Changing a nanobody against a plant RNA polymerase subunit

The target was a DNA-directed RNA polymerase subunit from Brassicaceae: MFYLSELEHSLRVPPHLLNLPLEDAIKSVLQNVFLDKVLADLGLCVSIYDIKSVEGGFVLPGDGAATYKVGLRIVVFRPFVGEVIAAKFKESDANGLRLTLGFFDDIYVPAPLMPKPNRCEPDPYNRKQMIWVWEYGEPKEDYIVDDACQIKFRVESISYPSVPTERAEDAKPFAPMVVTGNMDDDGLGPVSWWDSYEQVDQEE

The starting nanobody, numbered sequentially along the chain, was: QVQLVESGGGLVQPRGSLRLSCAASGFFFIIFDMSWYRQAPGKEREMVSTIRFIDDRTNYSDSVKGRFTISRDNAKNTVYLHMNSLKPEDTAVYYCNAKELFSNPWGQGTQVTVSS

Structure prediction before any mutation:
């Protein structure tokens, strides 16, 4: 799920940041360059782990900014199809669930990938949300998707929305990564759904 | 904001056991390296144990190796310190620490007292 990637990057510290301690100026520029960017052949940069080296400080004539060569390690989020991940409830509607890892919120479990049989009904206490219910067991019981517990899903697919195929691509930020999750299998969904299957045998 | 809350401290007899918990809120816990530190009265704060986020590699100080176990539960945003075979010299305030490049928050601490 997470990987360290070691990079070397030339960065420009603009003049308005040159009055800061060098370390702070470099951290600020690195945040703007790498955080929440999808990097080719790596994945989504979710954090900068450390700065290993700083070389240079070259000022080009007429520029006023300093250029540094920086060695760094970044944290890359790169899930794979079939991976089981635990996330928190973020919101729901008639189309499904949206989940969050805190650092990443583009996780969707669409209605066709909810456990079956199911129903979806308006939340009487929150008009913006729907309540999803799994109807399972003998006798049949209602398992409600609780917004207070962790939710396990299997990665069904990963989308990297591409920038336009023409020049506009150069003028726009990277498209985010989007994860489609599946909850329709044993052990998936709210972790509380499975507590009773792992219960202590009270009769022994 | 980022908060770390320790719990599970208390008074325990020698050779006893305790489990410390550190609950994290207000940040994405998963990408932090987590650590336990302790400080006895009149002594410097010392590292007890660390767990790296990327590979769950653990490290222990020599004084606790084999007796203490650090673990993390990412589903609960919680790091644990399982302390076994406790000794009077383990008496200290235990602090939870989280670290990444831009943030290094500390908990308020939980007291562990091992009576003689």
């Amino acid at each position: 799920m997470f990987y360290l990637s070691e990079l070397e990057h030339s960065l420009r510290v603009p003049p308005h940041l040159l009055n800061l301690p060098l370390e702070d100026a470099i951290k600020s520029v690195l945040q703007n360059v790498f955080l929440d960017k999808v990097l080719a052949d790596l994945g989504l940069c979710v954090s900068i782990y450390d700065i290993k080296s700083v070389e240079g400080g070259f000022v080009l004539p007429g520029d006023g900014a300093a250029t540094y060569k920086v060695g760094l390690r970044i944290v890359v989020f790169r899930p794979f199809v079939g991976e089981v991940i635990a996330a928190k409830f973020k919101e729901s509607d008639a189309n499904g669930l949206r989940l969050t890892l805190g650092f990443f919120d583009d996780i969707y479990v669409p209605a066709p990938l909810m456990p079956k049989p199911n129903r979806c009904e308006p939340d009487p206490y929150n008009r913006k949300q729907m309540i999803w219910v799994w109807e399972y067991g003998e006798p049949k019981e209602d398992y409600i998707v609780d917004d207070a517990c962790q939710i396990k899903f299997r990665v069904e697919s990963i989308s990297y929305p591409s920038v336009p195929t023409e020049r506009a691509e150069d003028a726009k930020p990277f498209a985010p990564m989007v994860v489609t999750g599946n909850m329709d299998d044993d052990g998936l969904g709210p972790v509380s759904w499975w507590d009773s299957y792992e219960q202590v045998d009270q009769e022994e | 904001q980022v908060q770390l809350v320790e719990s599970g401290g208390g008074l325990v007899q020698p050779r006893g056991s305790l489990r410390l918990s550190c609950a994290a809120s207000g940040f994405f816990f998963i990408i932090f390296d987590m650590s336990w530190y302790r400080q006895a009265p009149g002594k410097e704060r010392e590292m007890v144990s660390t767990i790296r986020f990327i590979d769950d590699r653990t490290n222990y100080s020599d004084s606790v190796k084999g007796r203490f176990t650090i673990s993390r539960d990412n589903a609960k945003n919680t790091v644990y310190l399982h302390m076994n075979s406790l000794k009077p010299e383990d008496t200290a305030v235990y602090y939870c620490n989280a670290k990444e490049l831009f943030s290094n928050p500390w908990g308020q601490g939980t007291q562990v007292t091992v009576s003689s």

All structures were computed, and the effect of each change was inferred from the predicted interface rather than measured.

The first design changed the binder's phenylalanine 53 to glycine, removing a CDR2 ring that lay against Phe2, Tyr49 and Val75 on the target's strands. There was reason to expect weaker binding. The variant could not be placed with confidence, probably because glycine left this hydrophobic patch uncovered and made the loop more flexible.

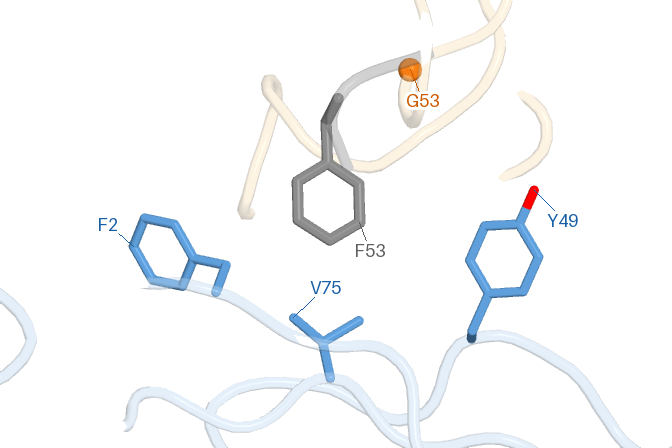
Phenylalanine 53 to glycine near the target's Phe2, Tyr49 and Val75, with the old side chain gray, the new residue orange and target residues blue. Dashes in these pictures mark polar contacts in a single prediction; the discussion ignores those that don't recur across predictions.

In CDR1, aspartate 33 was changed to glutamate. The aspartate had rested against the target's Tyr49 and hydrogen-bonded to it. The modeling suggested that this change loosened binding. No reliable pose emerged, and since the charge was preserved, the extra methylene may have carried the carboxylate past its partner.

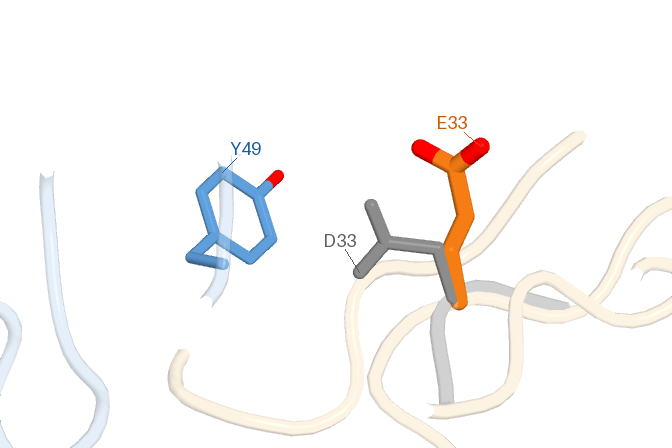
Aspartate 33 to glutamate, laid onto the parent's pose beside the target's Tyr49.

Leucine 101 to lysine altered a CDR3 residue that touched the target's helical Lys27 and its strand residues Ile48 and Ile51. The resulting complex was predicted to be looser than the parent's. Its arrangement was uncertain, but a positive charge would plausibly be unwelcome between isoleucines and next to another lysine.

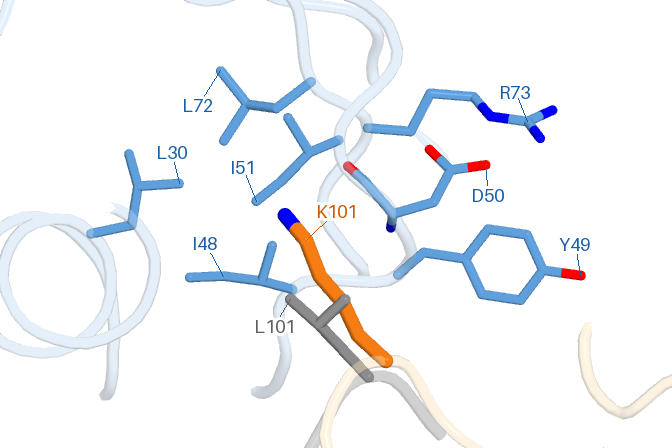
Leucine 101 to lysine, laid onto the parent's pose, with target residues including Ile48, Asp50 and Ile51.

Aspartate 33 to methionine again replaced the binder's hydrogen-bonding partner for the target's Tyr49. Predicted binding was worse than the parent's, and the binder found no convincing position. Methionine could offer the ring a nonpolar surface, but that apparently did not replace a short, polar side chain.

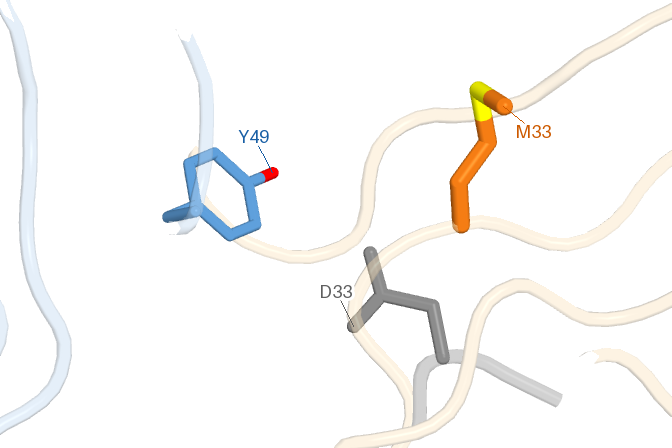
Aspartate 33 to methionine beside the target's Tyr49.

Leucine 101 to isoleucine rearranged the side chain that met the target's Lys27, Ile48 and Ile51. With this change, binding was expected to go up, and the design became the parent. Ile101 kept those neighbors, also touched the target's Asp50, and formed a backbone hydrogen bond to Lys27. Branching close to the backbone may have steadied the loop while preserving the hydrophobic character that lysine lacked.

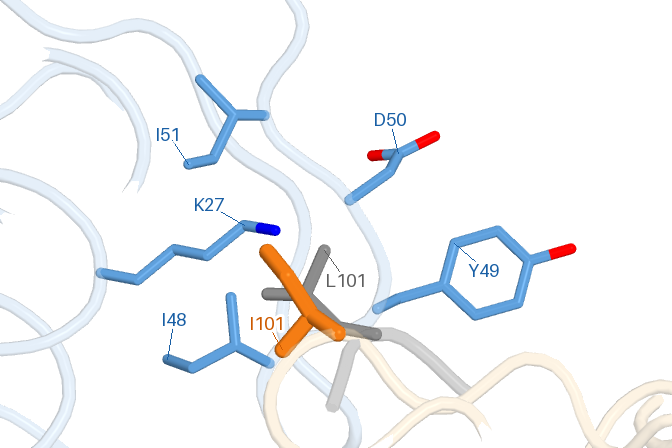
Isoleucine replacing leucine 101 among the target's Lys27, Ile48, Asp50 and Ile51.

Isoleucine 31 to threonine changed a CDR1 residue that leaned on the target's Phe2. There were grounds to expect weaker binding than with the Ile101 parent. The model gave no dependable pose. Threonine retains the branching but is smaller and carries a hydroxyl, so it probably covered the phenyl ring less well.

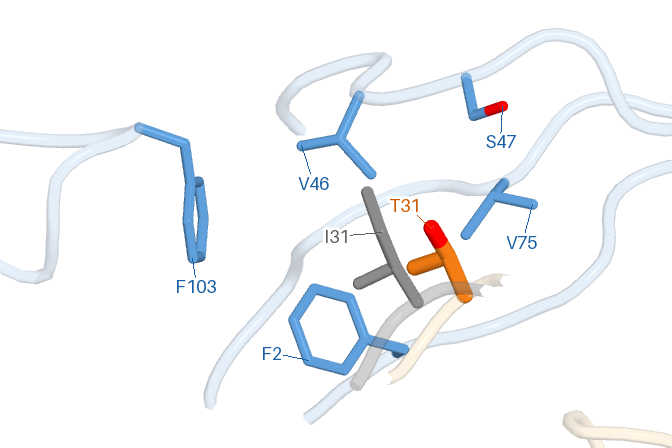
Isoleucine 31 to threonine near the target's Phe2, Val46 and Val75.

Next came phenylalanine 53 to isoleucine. In this parent the ring contacted the target's Leu4, Tyr49 and Val75. The model suggested much looser binding and left the docking unresolved. Hydrophobicity alone seemed insufficient here, perhaps because the patch needed the reach and flat face of a ring.

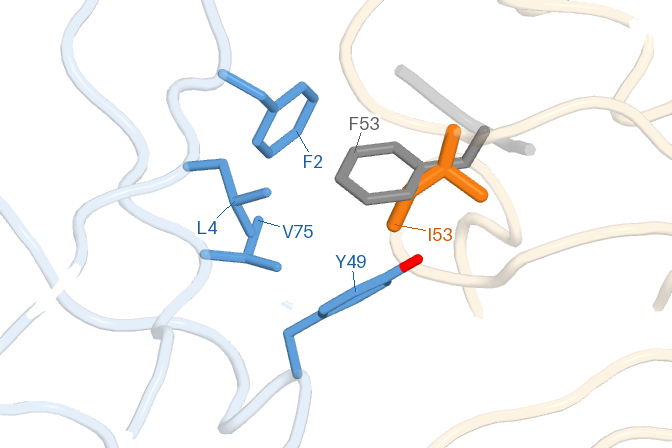
Phenylalanine 53 to isoleucine with the target's Phe2, Leu4, Tyr49 and Val75.

Phenylalanine 28 to methionine replaced a CDR1 ring that sat against Phe103 in a target loop. The modeled complex was likely tighter than the parent's, and the change was carried forward. Met28 kept the contact with Phe103 and reached the target's Phe2 as well. A flexible, sulfur-containing chain may fit between these aromatics more easily than a rigid ring.

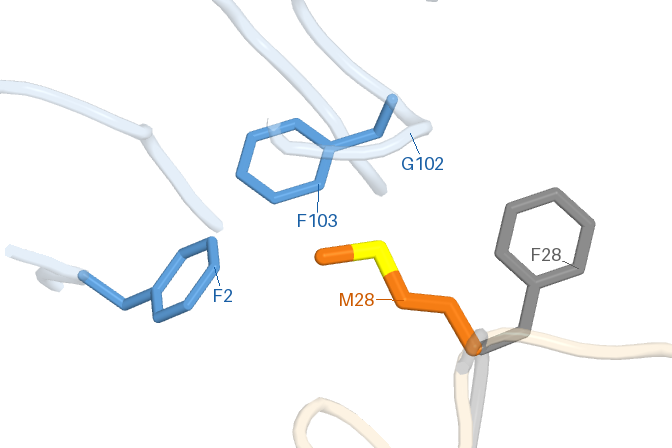
Phenylalanine 28 to methionine near the target's Phe2, Gly102 and Phe103.

Phenylalanine 53 to glutamate put an acid where the ring had met the target's Leu4, Tyr49 and Val75. Computed binding was far worse than that of the parent, which now carried Met28 and Ile101. No pose could be trusted. Beyond losing the ring, as glycine and isoleucine had, this design would presumably have paid to strip water from a charge.

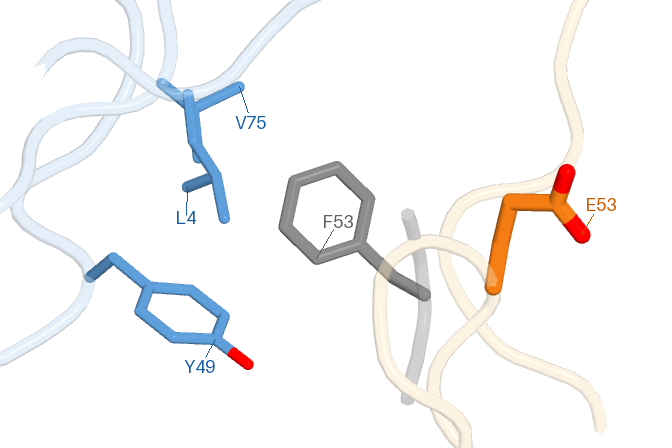
Phenylalanine 53 to glutamate beside the target's Leu4, Tyr49 and Val75.

Isoleucine 31, by now nestled against the target's Phe2, Val46 and Val75, was changed to serine. Binding was predicted to fall sharply, and the complex had no well-defined arrangement. Like threonine, serine was probably too small and polar to fill this nonpolar hollow.

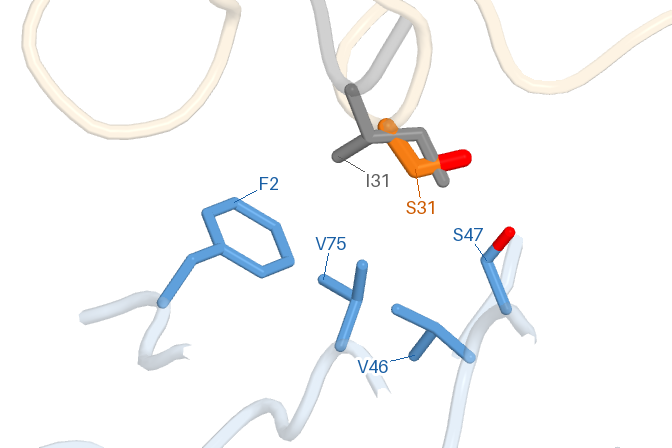
Isoleucine 31 to serine with the target's Phe2, Val46, Ser47 and Val75.

Isoleucine 31 to tyrosine offered a larger side chain to the same target residues, Phe2, Val46 and Val75. There was reason to expect much weaker binding. With no credible pose, crowding was only an inference, but the three substitutions together pointed to a site suited to a medium-sized aliphatic residue.

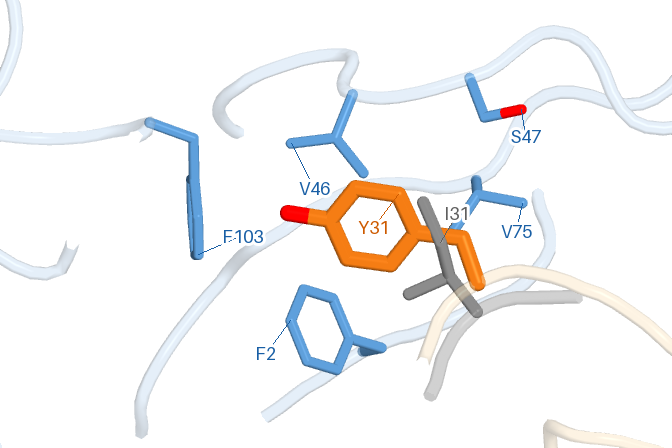
Isoleucine 31 to tyrosine near the target's Phe2, Val46, Val75 and Phe103.

In CDR3, glutamate 100 to phenylalanine changed a residue that only grazed the target's Ser47 and Ile48. The modeling pointed to substantially looser binding and did not settle on a pose. Such light contacts hardly explained the loss, though a bulky ring could have disturbed the loop carrying the binder's Ile101 and Phe102.

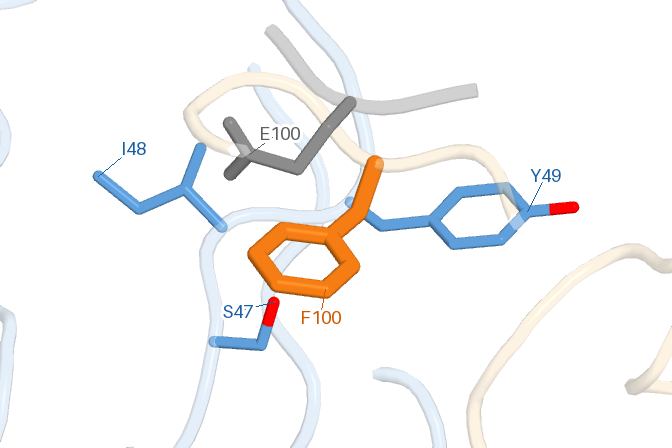
Glutamate 100 to phenylalanine beside the target's Ser47, Ile48 and Tyr49.

Methionine 28 to aspartate replaced the side chain bridging the target's Phe2 and Phe103. The complex was predicted to be far looser than the parent's, and its geometry was uncertain. Both phenylalanine and methionine had offered nonpolar surface here, whereas a short carboxylate would be a poor partner for aromatic faces.

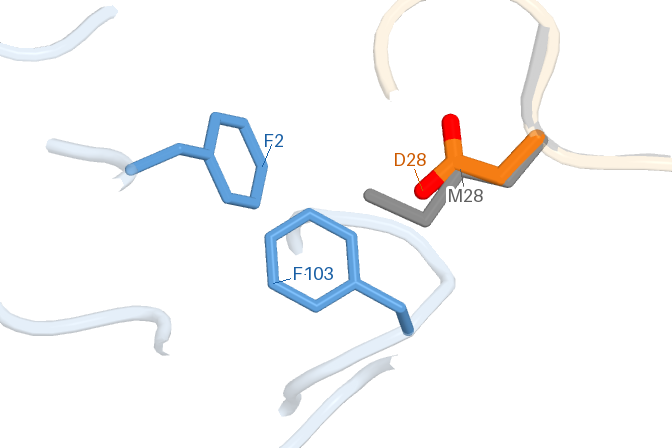
Methionine 28 to aspartate, laid onto the parent's pose near the target's Phe2 and Phe103.

Isoleucine 54 to tyrosine changed a CDR2 residue lying along the target's Tyr3 and Leu4. Predicted binding was about on par with the parent's, and isoleucine was retained. Tyr54 touched Leu4 but no longer Tyr3, suggesting that this position had room for a ring but gained nothing from it.

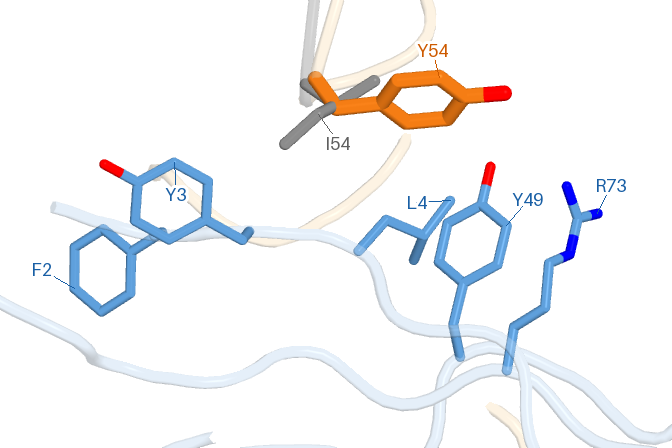
Isoleucine 54 to tyrosine with target residues including Phe2, Tyr3 and Leu4.

Glutamate 100 to aspartate shortened the acid that brushed the target's Ser47 and Ile48. Binding was expected to rise, and this design became the parent. Asp100 made no consistent contact with the target, so direct interactions did not account for the gain. A shorter side chain may have eased crowding or favored a useful CDR3 shape.

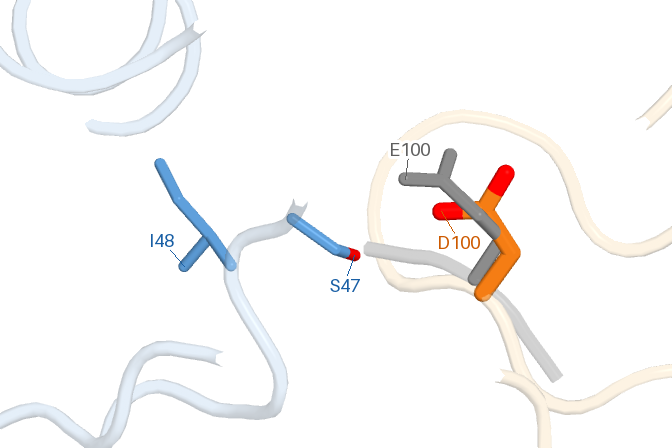
Glutamate 100 to aspartate near the target's Ser47 and Ile48.

Phenylalanine 32 to threonine removed a CDR1 ring that had only a glancing contact with the target's Ser47. There was reason to expect binding about as strong as before, and the change was not kept. Thr32 had no lasting target contact, and the binder's Ile101 lost touch with the target's Ile51. The ring apparently contributed little to the interface.

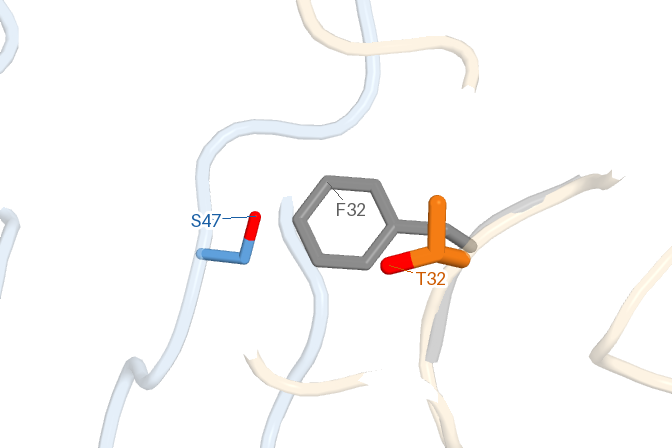
Phenylalanine 32 to threonine beside the target's Ser47.

Aspartate 100 to threonine removed the charge from a residue with no regular partner on the target. The modeled complex suggested looser binding. Thr100 also stayed clear of the target, while the binder's Ile31 lost its contact with the target's Val75. The effect seemed indirect, with a short acid perhaps supporting the loops best among the residues tried here.

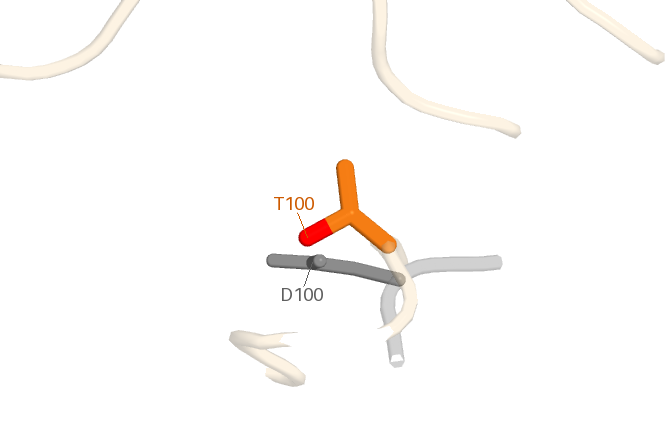
Aspartate 100 to threonine, with no target residue close enough to be drawn.

Aspartate 33 to lysine reversed the charge of the residue hydrogen-bonded to the target's Tyr49. The complex was predicted to be much looser than the parent's, and could not be modeled with confidence. Glutamate, methionine and lysine are all longer than aspartate, which suggested that this contact needed a short acceptor.

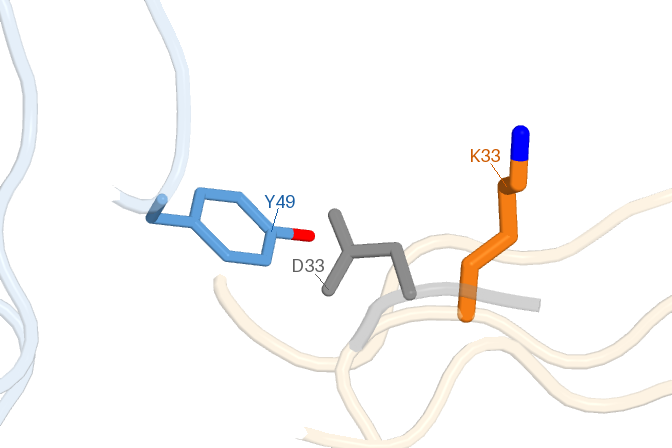
Aspartate 33 to lysine beside the target's Tyr49.

The best design combined leucine 101 to isoleucine, phenylalanine 28 to methionine and glutamate 100 to aspartate. It was predicted to bind far better than the starting nanobody, although its modeled interface was only moderately confident.

Its sequence was: QVQLVESGGGLVQPRGSLRLSCAASGFMFIIFDMSWYRQAPGKEREMVSTIRFIDDRTNYSDSVKGRFTISRDNAKNTVYLHMNSLKPEDTAVYYCNAKDIFSNPWGQGTQVTVSS

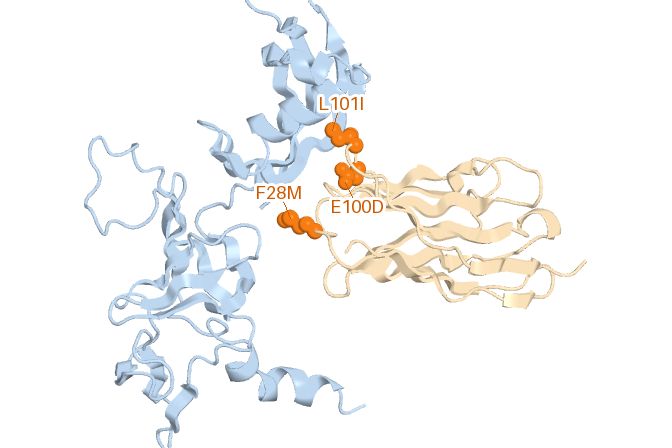
The whole final complex, with the target pale blue, the binder pale orange and the side chains that differ from the start as orange spheres.

Overall, the predictions favored closely fitted nonpolar side chains over the target's strands. On the binder, that meant a flexible methionine at 28 against the target's Phe2 and Phe103, isoleucine at 31 against Phe2, Val46 and Val75, and an aromatic ring at 53 over Leu4, Tyr49 and Val75. Isoleucine at 101 was preferred where the target's Lys27 met Ile48 and Ile51. The binder's Ile30, on the target's Phe2, and its Phe102, against Lys27, Gln31, Leu35 and Ile48, also formed part of the interface but were never varied.

Aspartate was favored at binder position 33, for its hydrogen bond to the target's Tyr49, and at 100, apparently for indirect reasons. Positions 32 and 54 each tolerated the substitution tried. The predictions argued against charges at 28, 53 and 101, small polar residues or a bulky ring at 31, loss of the ring at 53, longer side chains at 33, and phenylalanine or threonine at 100.